# Designing a minibinder against the Trichoplax Pathogenicity locus protein

Our target was the Pathogenicity locus protein from Trichoplax, possibly a single domain of it.

Target sequence: MQRKRKKFNNIDEYTNMVIKEELTESDYHDDLTSSFKRAKRNGIKYIKKEDVIKEFTVIPSIGKSLAEDMYNLDINSIEELKMHHPDQMYAKLRAQAAAPMCRCVLYAFRCAVYYASIPIQYHDKQLLKWSSWSDKNVQKLNLNERFKHLF

Starting binder: MSLFEKIVSIMNNKKLSKKERLKKALRLGILNKKKYPKDVVKIYSYGFSELIKYMNSEKAKKIKKEGKKNSSEYYTLRSIAKIGEYLMLLELD

The two are predicted to dock like this:
Amino acid sequence: MQRKRKKFNNIDEYTNMVIKEELTESDYHDDLTSSFKRAKRNGIKYIKKEDVIKEFTVIPSIGKSLAEDMYNLDINSIEELKMHHPDQMYAKLRAQAAAPMCRCVLYAFRCAVYYASIPIQYHDKQLLKWSSWSDKNVQKLNLNERFKHLF
Amino acid sequence: MSLFEKIVSIMNNKKLSKKERLKKALRLGILNKKKYPKDVVKIYSYGFSELIKYMNSEKAKKIKKEGKKNSSEYYTLRSIAKIGEYLMLLELD
Repeated sequence: MQRKRKKFNNIDEYTNMVIKEELTESDYHDDLTSSFKRAKRNGIKYIKKEDVIKEFTVIPSIGKSLAEDMYNLDINSIEELKMHHPDQMYAKLRAQAAAPMCRCVLYAFRCAVYYASIPIQYHDKQLLKWSSWSDKNVQKLNLNERFKHLF
Repeated sequence: MSLFEKIVSIMNNKKLSKKERLKKALRLGILNKKKYPKDVVKIYSYGFSELIKYMNSEKAKKIKKEGKKNSSEYYTLRSIAKIGEYLMLLELD
């Protein structure tokens, strides 16, 4: 599920709206992530597991197994996923696993957070392939500089 | 200077008020986002990454433990990330 696009006909209208939002923002320390934290209050989940998994499988490179893994990491939507760090997701999942975990899972998580965090109009089709996020390709394509928030 | 470098420079310019920085950076970004879509993505990605890095620093942890208001560094980095996000989501007719 992609983030909602905003439509404006006038640069000054949009600029003034954004300035008002930024000048009135609270001093809340974690405000970039606060919305998905509210969905988890009291430890109660209001979303069915099967609906979360169905949503995640829309993501290129994310099959049912990895979608279930993201659900078990307590990630409940693509909107929440954009705030997560692929290396931390992989490390947490590895710590829970009974068997060694392929590093390709990390590459799929990089692809998934890229998909979630960058709006569709800015997607590069090549980067929707998990293999593009291998350590070799990250170096070759300079992805760690281009997308610092994923690394 | 790239669009990315210009916007980061504007947001760090302490001779300008916060409102003036936001206005100048947003107008520049809006006018140039179609020419430089990779720079728009980079503004978001840099701001978010630097904000997380700042929030994990000992300085930021101390401010949080003491219950104090966030620093100007926090708001500058957050604003850079937010400008990138706004520019990516903005649709013009």

All structures and binding effects here were predicted by computation, and none was measured.

## 1. V40H

We began in the binder's third helix, where V40 rested against target Y122. Histidine here was predicted to diminish binding sharply, leaving no reliable bound structure. A larger, more polar ring probably suited the tyrosine less well than compact, greasy valine.

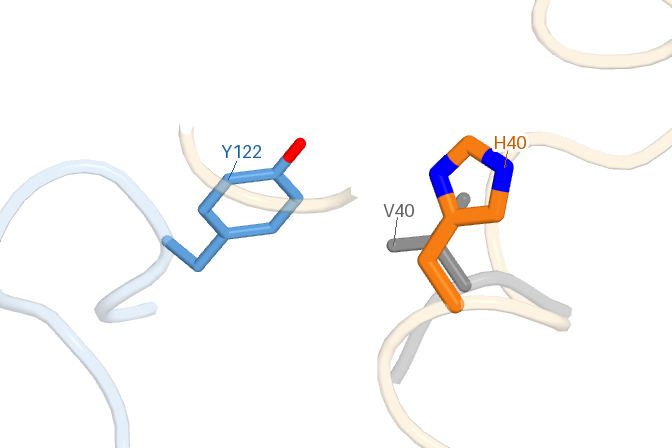
V40H beside target Y122, with the old side chain in gray, the new in orange and the target in blue. Dashes in these pictures mark polar contacts in a single prediction; only those that persist from model to model count as bonds in the text.

## 2. E85S

Over in helix 5, binder E85 formed salt bridges with target R3 and K82. Serine brought a large predicted loss, and the binder could not be placed with confidence. A short, neutral side chain presumably could not replace that charge pairing.

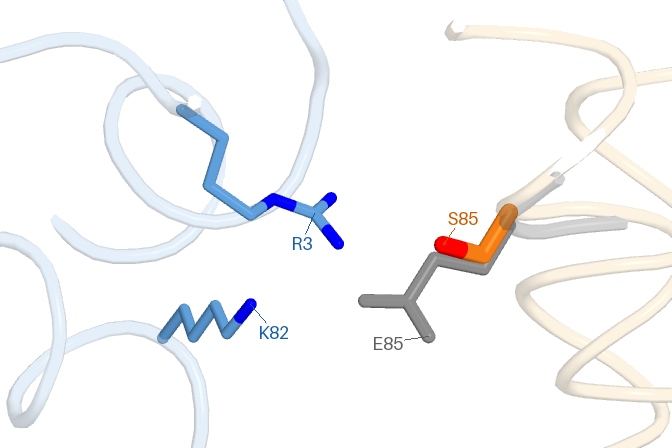
E85S laid onto the parent's pose, with target R3 and K82.

## 3. K18Q/F48Q/D93L

Binder K18 touched target L23, F48 lay against target L32, M83 and H149, and D93 grazed target K7, F8 and N9. Together, the substitutions were predicted to boost binding, and this design became the parent sequence.

Q18 still touched target L23, and L93 brushed target N9. Q48 stayed against target H149 and hydrogen-bonded to the backbone of target K82. That bond may have helped, but we could not separate the three contributions.

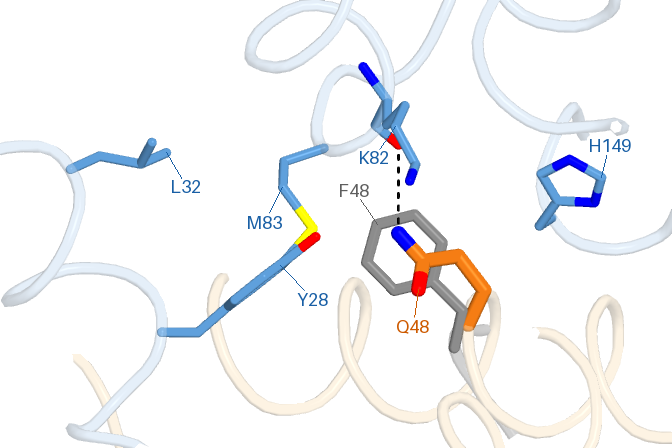
F48Q among target L32, K82, M83 and H149.

## 4. L22Y/Y74S/S79M

In helix 2, binder L22 contacted target I19, E22 and L23. In helix 5, Y74 hydrogen-bonded to the target's Y28 backbone, and S79 to target E22. The predicted loss was large, with no dependable pose. Lost hydrogen bonds or crowding around target E22 could have been responsible.

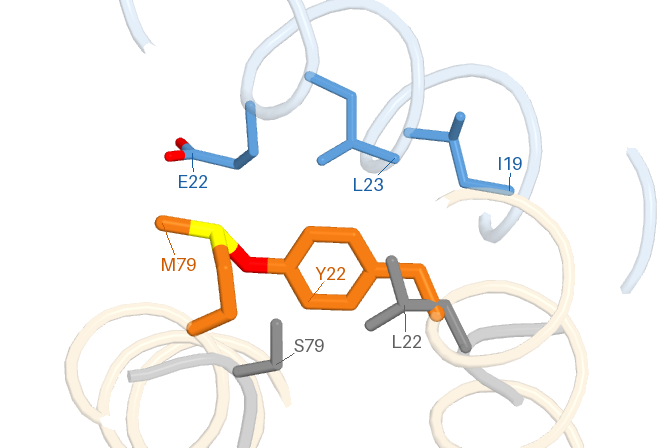
L22Y/S79M near target I19, E22 and L23.

## 5. Q48W

Back in helix 3, binder Q48 met target H149 and the target's K82 backbone. What about tryptophan? It was predicted to diminish binding greatly, and no convincing complex emerged. Since phenylalanine had fitted here, the bigger double ring may simply have lacked room.

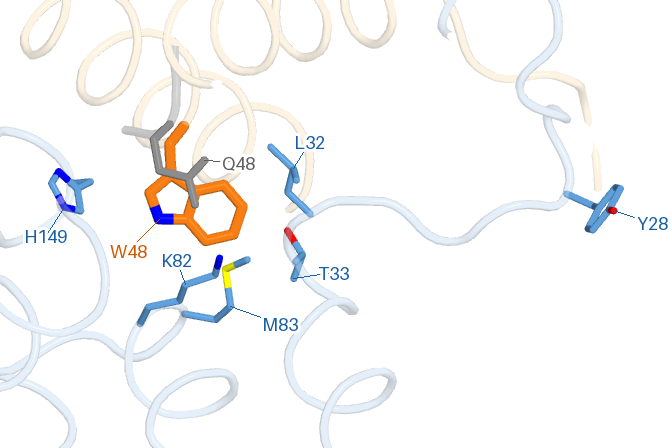
Q48W among target L32, K82, M83 and H149.

## 6. Y44S/N70K/Y74K

Binder Y44, in helix 3, leaned on target S117, I118 and H149. Loop residue N70 hydrogen-bonded to target D27, while Y74 covered target D27 and Y28. This design gave a steep predicted loss and no trustworthy pose. Removing two aromatic rings perhaps cost more than lysines could recover near an aspartate.

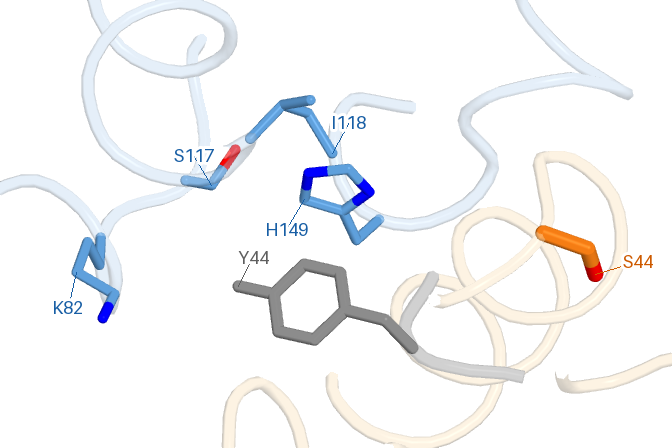
Y44S laid onto the parent's pose, with target S117, I118 and H149.

## 7. Y86R

In helix 5, binder Y86 lay against target Y14 and V18 and hydrogen-bonded to target E21. Arginine produced a predicted gain and was carried forward in the parent sequence.

Notice what survived: R86 kept both packing partners and the backbone hydrogen bond to target Y14, while forming a salt bridge with target E21. Its long stem apparently stood in for the ring, and its charge suited this acidic stretch.

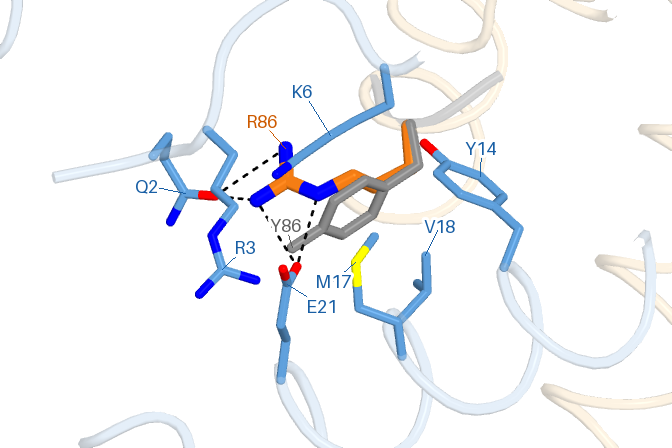
Y86R beside target Y14, V18 and E21.

## 8. K19L/S49M/Y74N

Binder K19 touched target L23, S49 sat against target K148 and H149, and Y74 met target D27 and the Y28 backbone. Replacing all three was predicted to diminish binding severely. With no reliable pose, the cause stayed open, though losing the tyrosine ring was again a suspect.

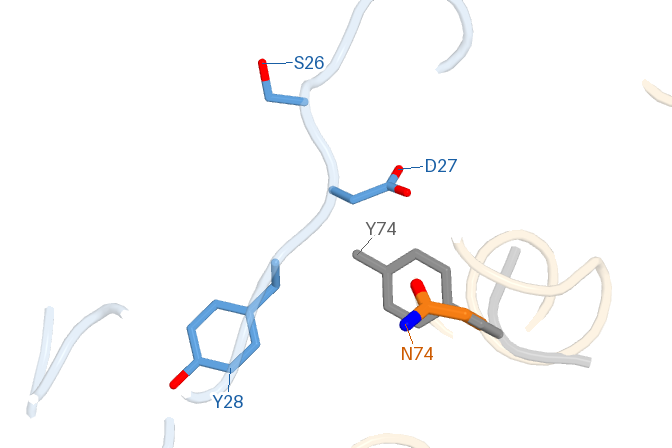
Y74N laid onto the parent's pose, with target S26, D27 and Y28.

## 9. M88L

Near the end of helix 5, binder M88 nestled against target P119 and Y122, its backbone hydrogen-bonded to target Q121. Leucine caused a large predicted loss. The binder shifted, L88 met target I44 instead, and binder V41 left target Y122 and F147. Methionine's flexible, unbranched shape seemed to matter.

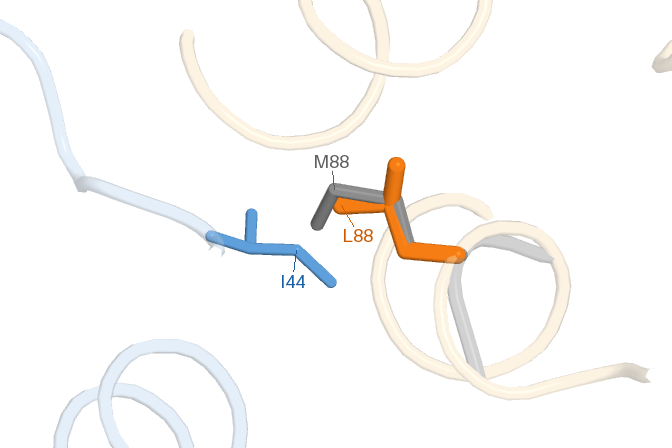
M88L near target I44, with the old binder laid onto the new pose.

## 10. K23L/L89F

Binder K23 contacted target T15 and I19, while L89 touched target P119 and shared a backbone hydrogen bond with target K6. The result was a heavy predicted loss. L23 kept only target I19, and F89 lay against target R3 and P119. Elsewhere, binder N70 and Y74 let go of target D27, which may have contributed.

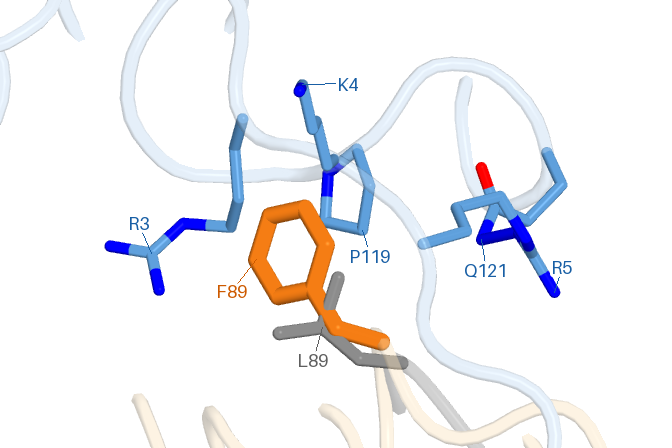
L89F near target R3 and P119.

## 11. Q18N/L26F/R27M

Along helix 2, binder Q18 touched target L23, L26 met target T15 and V18, and R27 lay on target I11 while pairing with target D12. These substitutions were predicted to diminish binding strongly. N18 hardly reached its partner, F26 retained only target V18, and M27 only target I11. The missing salt bridge was one plausible cause.

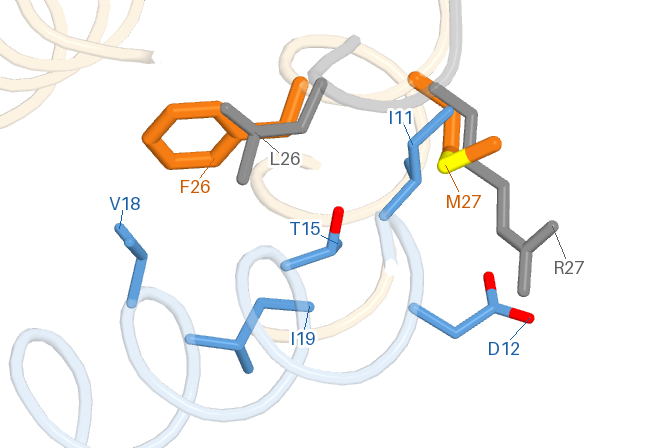
L26F/R27M facing target I11, D12, T15 and V18.

## 12. M88V

We returned to binder M88, still seated against target P119 and Y122 in the parent sequence. With valine came a large predicted loss and no credible complex. This short, branched side chain probably could not match methionine's reach.

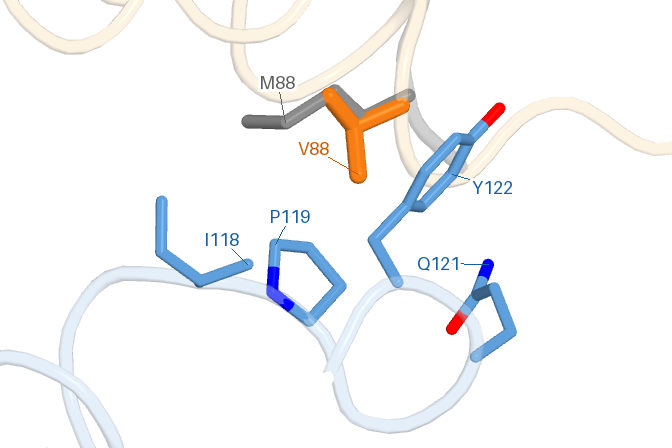
M88V near target I118, P119, Q121 and Y122.

## 13. L22M/L89K

Binder L22 rested on target I19 and E22, and L89 met target P119 and the K6 backbone. The pair was predicted to boost binding, giving us a new parent sequence.

M22 kept the same partners. K89 stayed on target P119, but lost the backbone bond and sat near the like charge of target K82. Although binder L51 picked up target M83, the contacts did not clearly explain the gain.

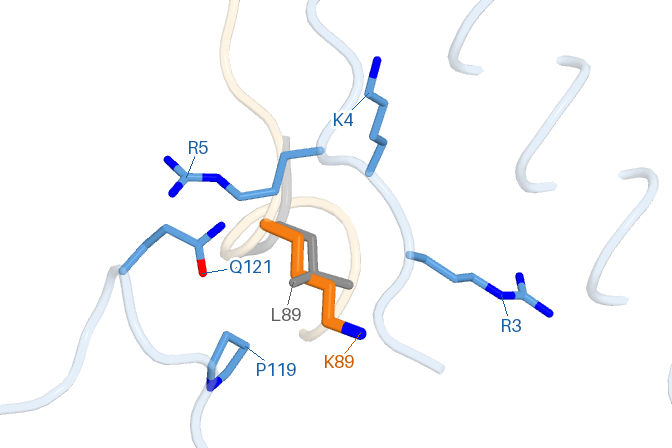
L89K near target R3, R5 and P119.

## 14. Y75N/K82H/M88I

In helix 5, binder Y75 hydrogen-bonded to target D27, binder K82 formed salt bridges with target E21 and E25, and M88 contacted target I118, P119 and Y122. A major predicted loss followed, without a dependable pose. Mostly neutral histidine likely gave up the salt bridges, though branching at position 88 was also suspect.

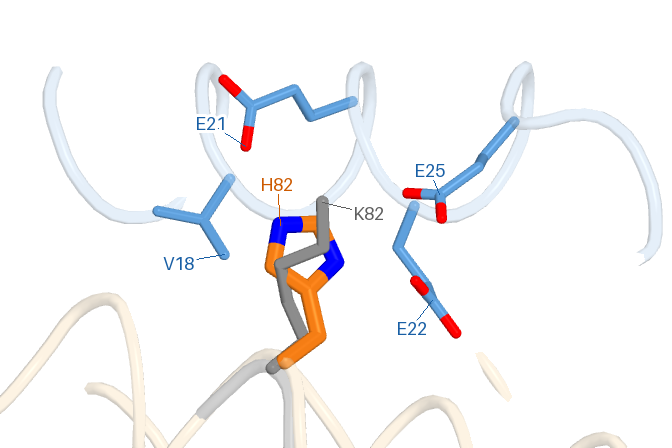
K82H laid onto the parent's pose, with target V18, E21, E22 and E25.

## 15. V41F/E91R

Binder V41, in helix 3, sat against target Y122 and F147, and E91, in the tail, paired with target R5. This design was predicted to diminish binding markedly, and its placement was uncertain. Phenylalanine may have crowded the aromatic patch, or the two arginines may have repelled each other.

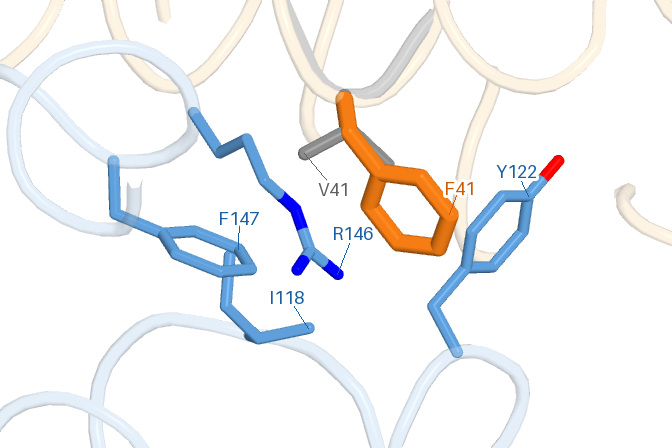
V41F laid onto the parent's pose, with target Y122 and F147.

## 16. Y74F/E85A

Binder Y74 touched target D27 and hydrogen-bonded to the target's Y28 backbone, while E85 paired with target K82. We saw a large predicted loss and no reliable complex. Both substitutions removed polar groups, and the earlier E85S result suggested that losing the glutamate could have been enough.

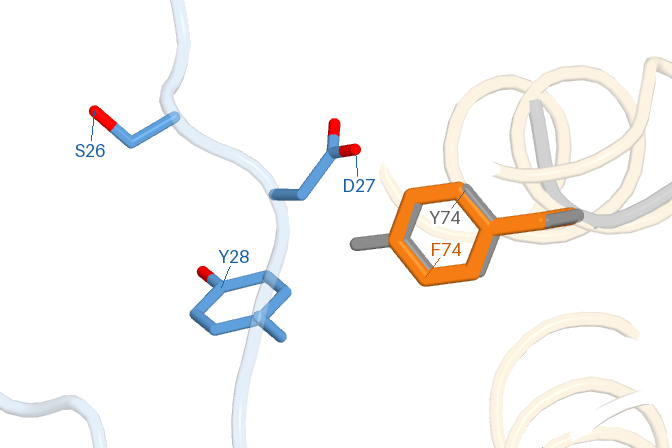
Y74F laid onto the parent's pose, with target S26, D27 and Y28.

## What the predictions favored

The best was design 13, carrying K18Q/L22M/F48Q/Y86R/L89K/D93L, with a confidently modelled interface and a large predicted gain over the start.

Final binder: MSLFEKIVSIMNNKKLSQKERMKKALRLGILNKKKYPKDVVKIYSYGQSELIKYMNSEKAKKIKKEGKKNSSEYYTLRSIAKIGERLMKLELL

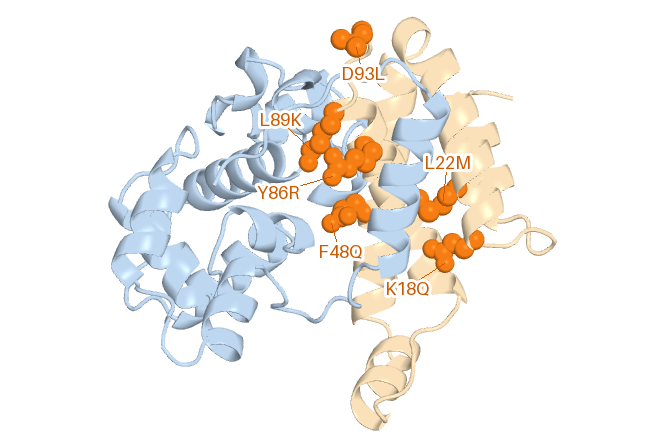
The final complex, with the target pale blue, the binder pale orange and side chains differing from the start as orange spheres.

So what did this target want? First, the predictions favored matched charges along helix 5: arginine at binder position 86 facing target E21, and glutamate at 85 facing target K82. Second, they favored closely fitted side chains: unbranched methionine at 88 against target P119 and Y122, valine over histidine at 40, and glutamine over tryptophan at 48. Single substitutions supported each of those preferences.

More tentatively, since these positions changed only in combination, the predictions favored keeping binder R27, K82 and E91 opposite complementary charges, a small hydrophobic residue at 41, and tyrosines at 44 and 74. The things to avoid were broken salt bridges, extra bulk at 40, 41 or 48, and branching at 88, however conservative that swap looked.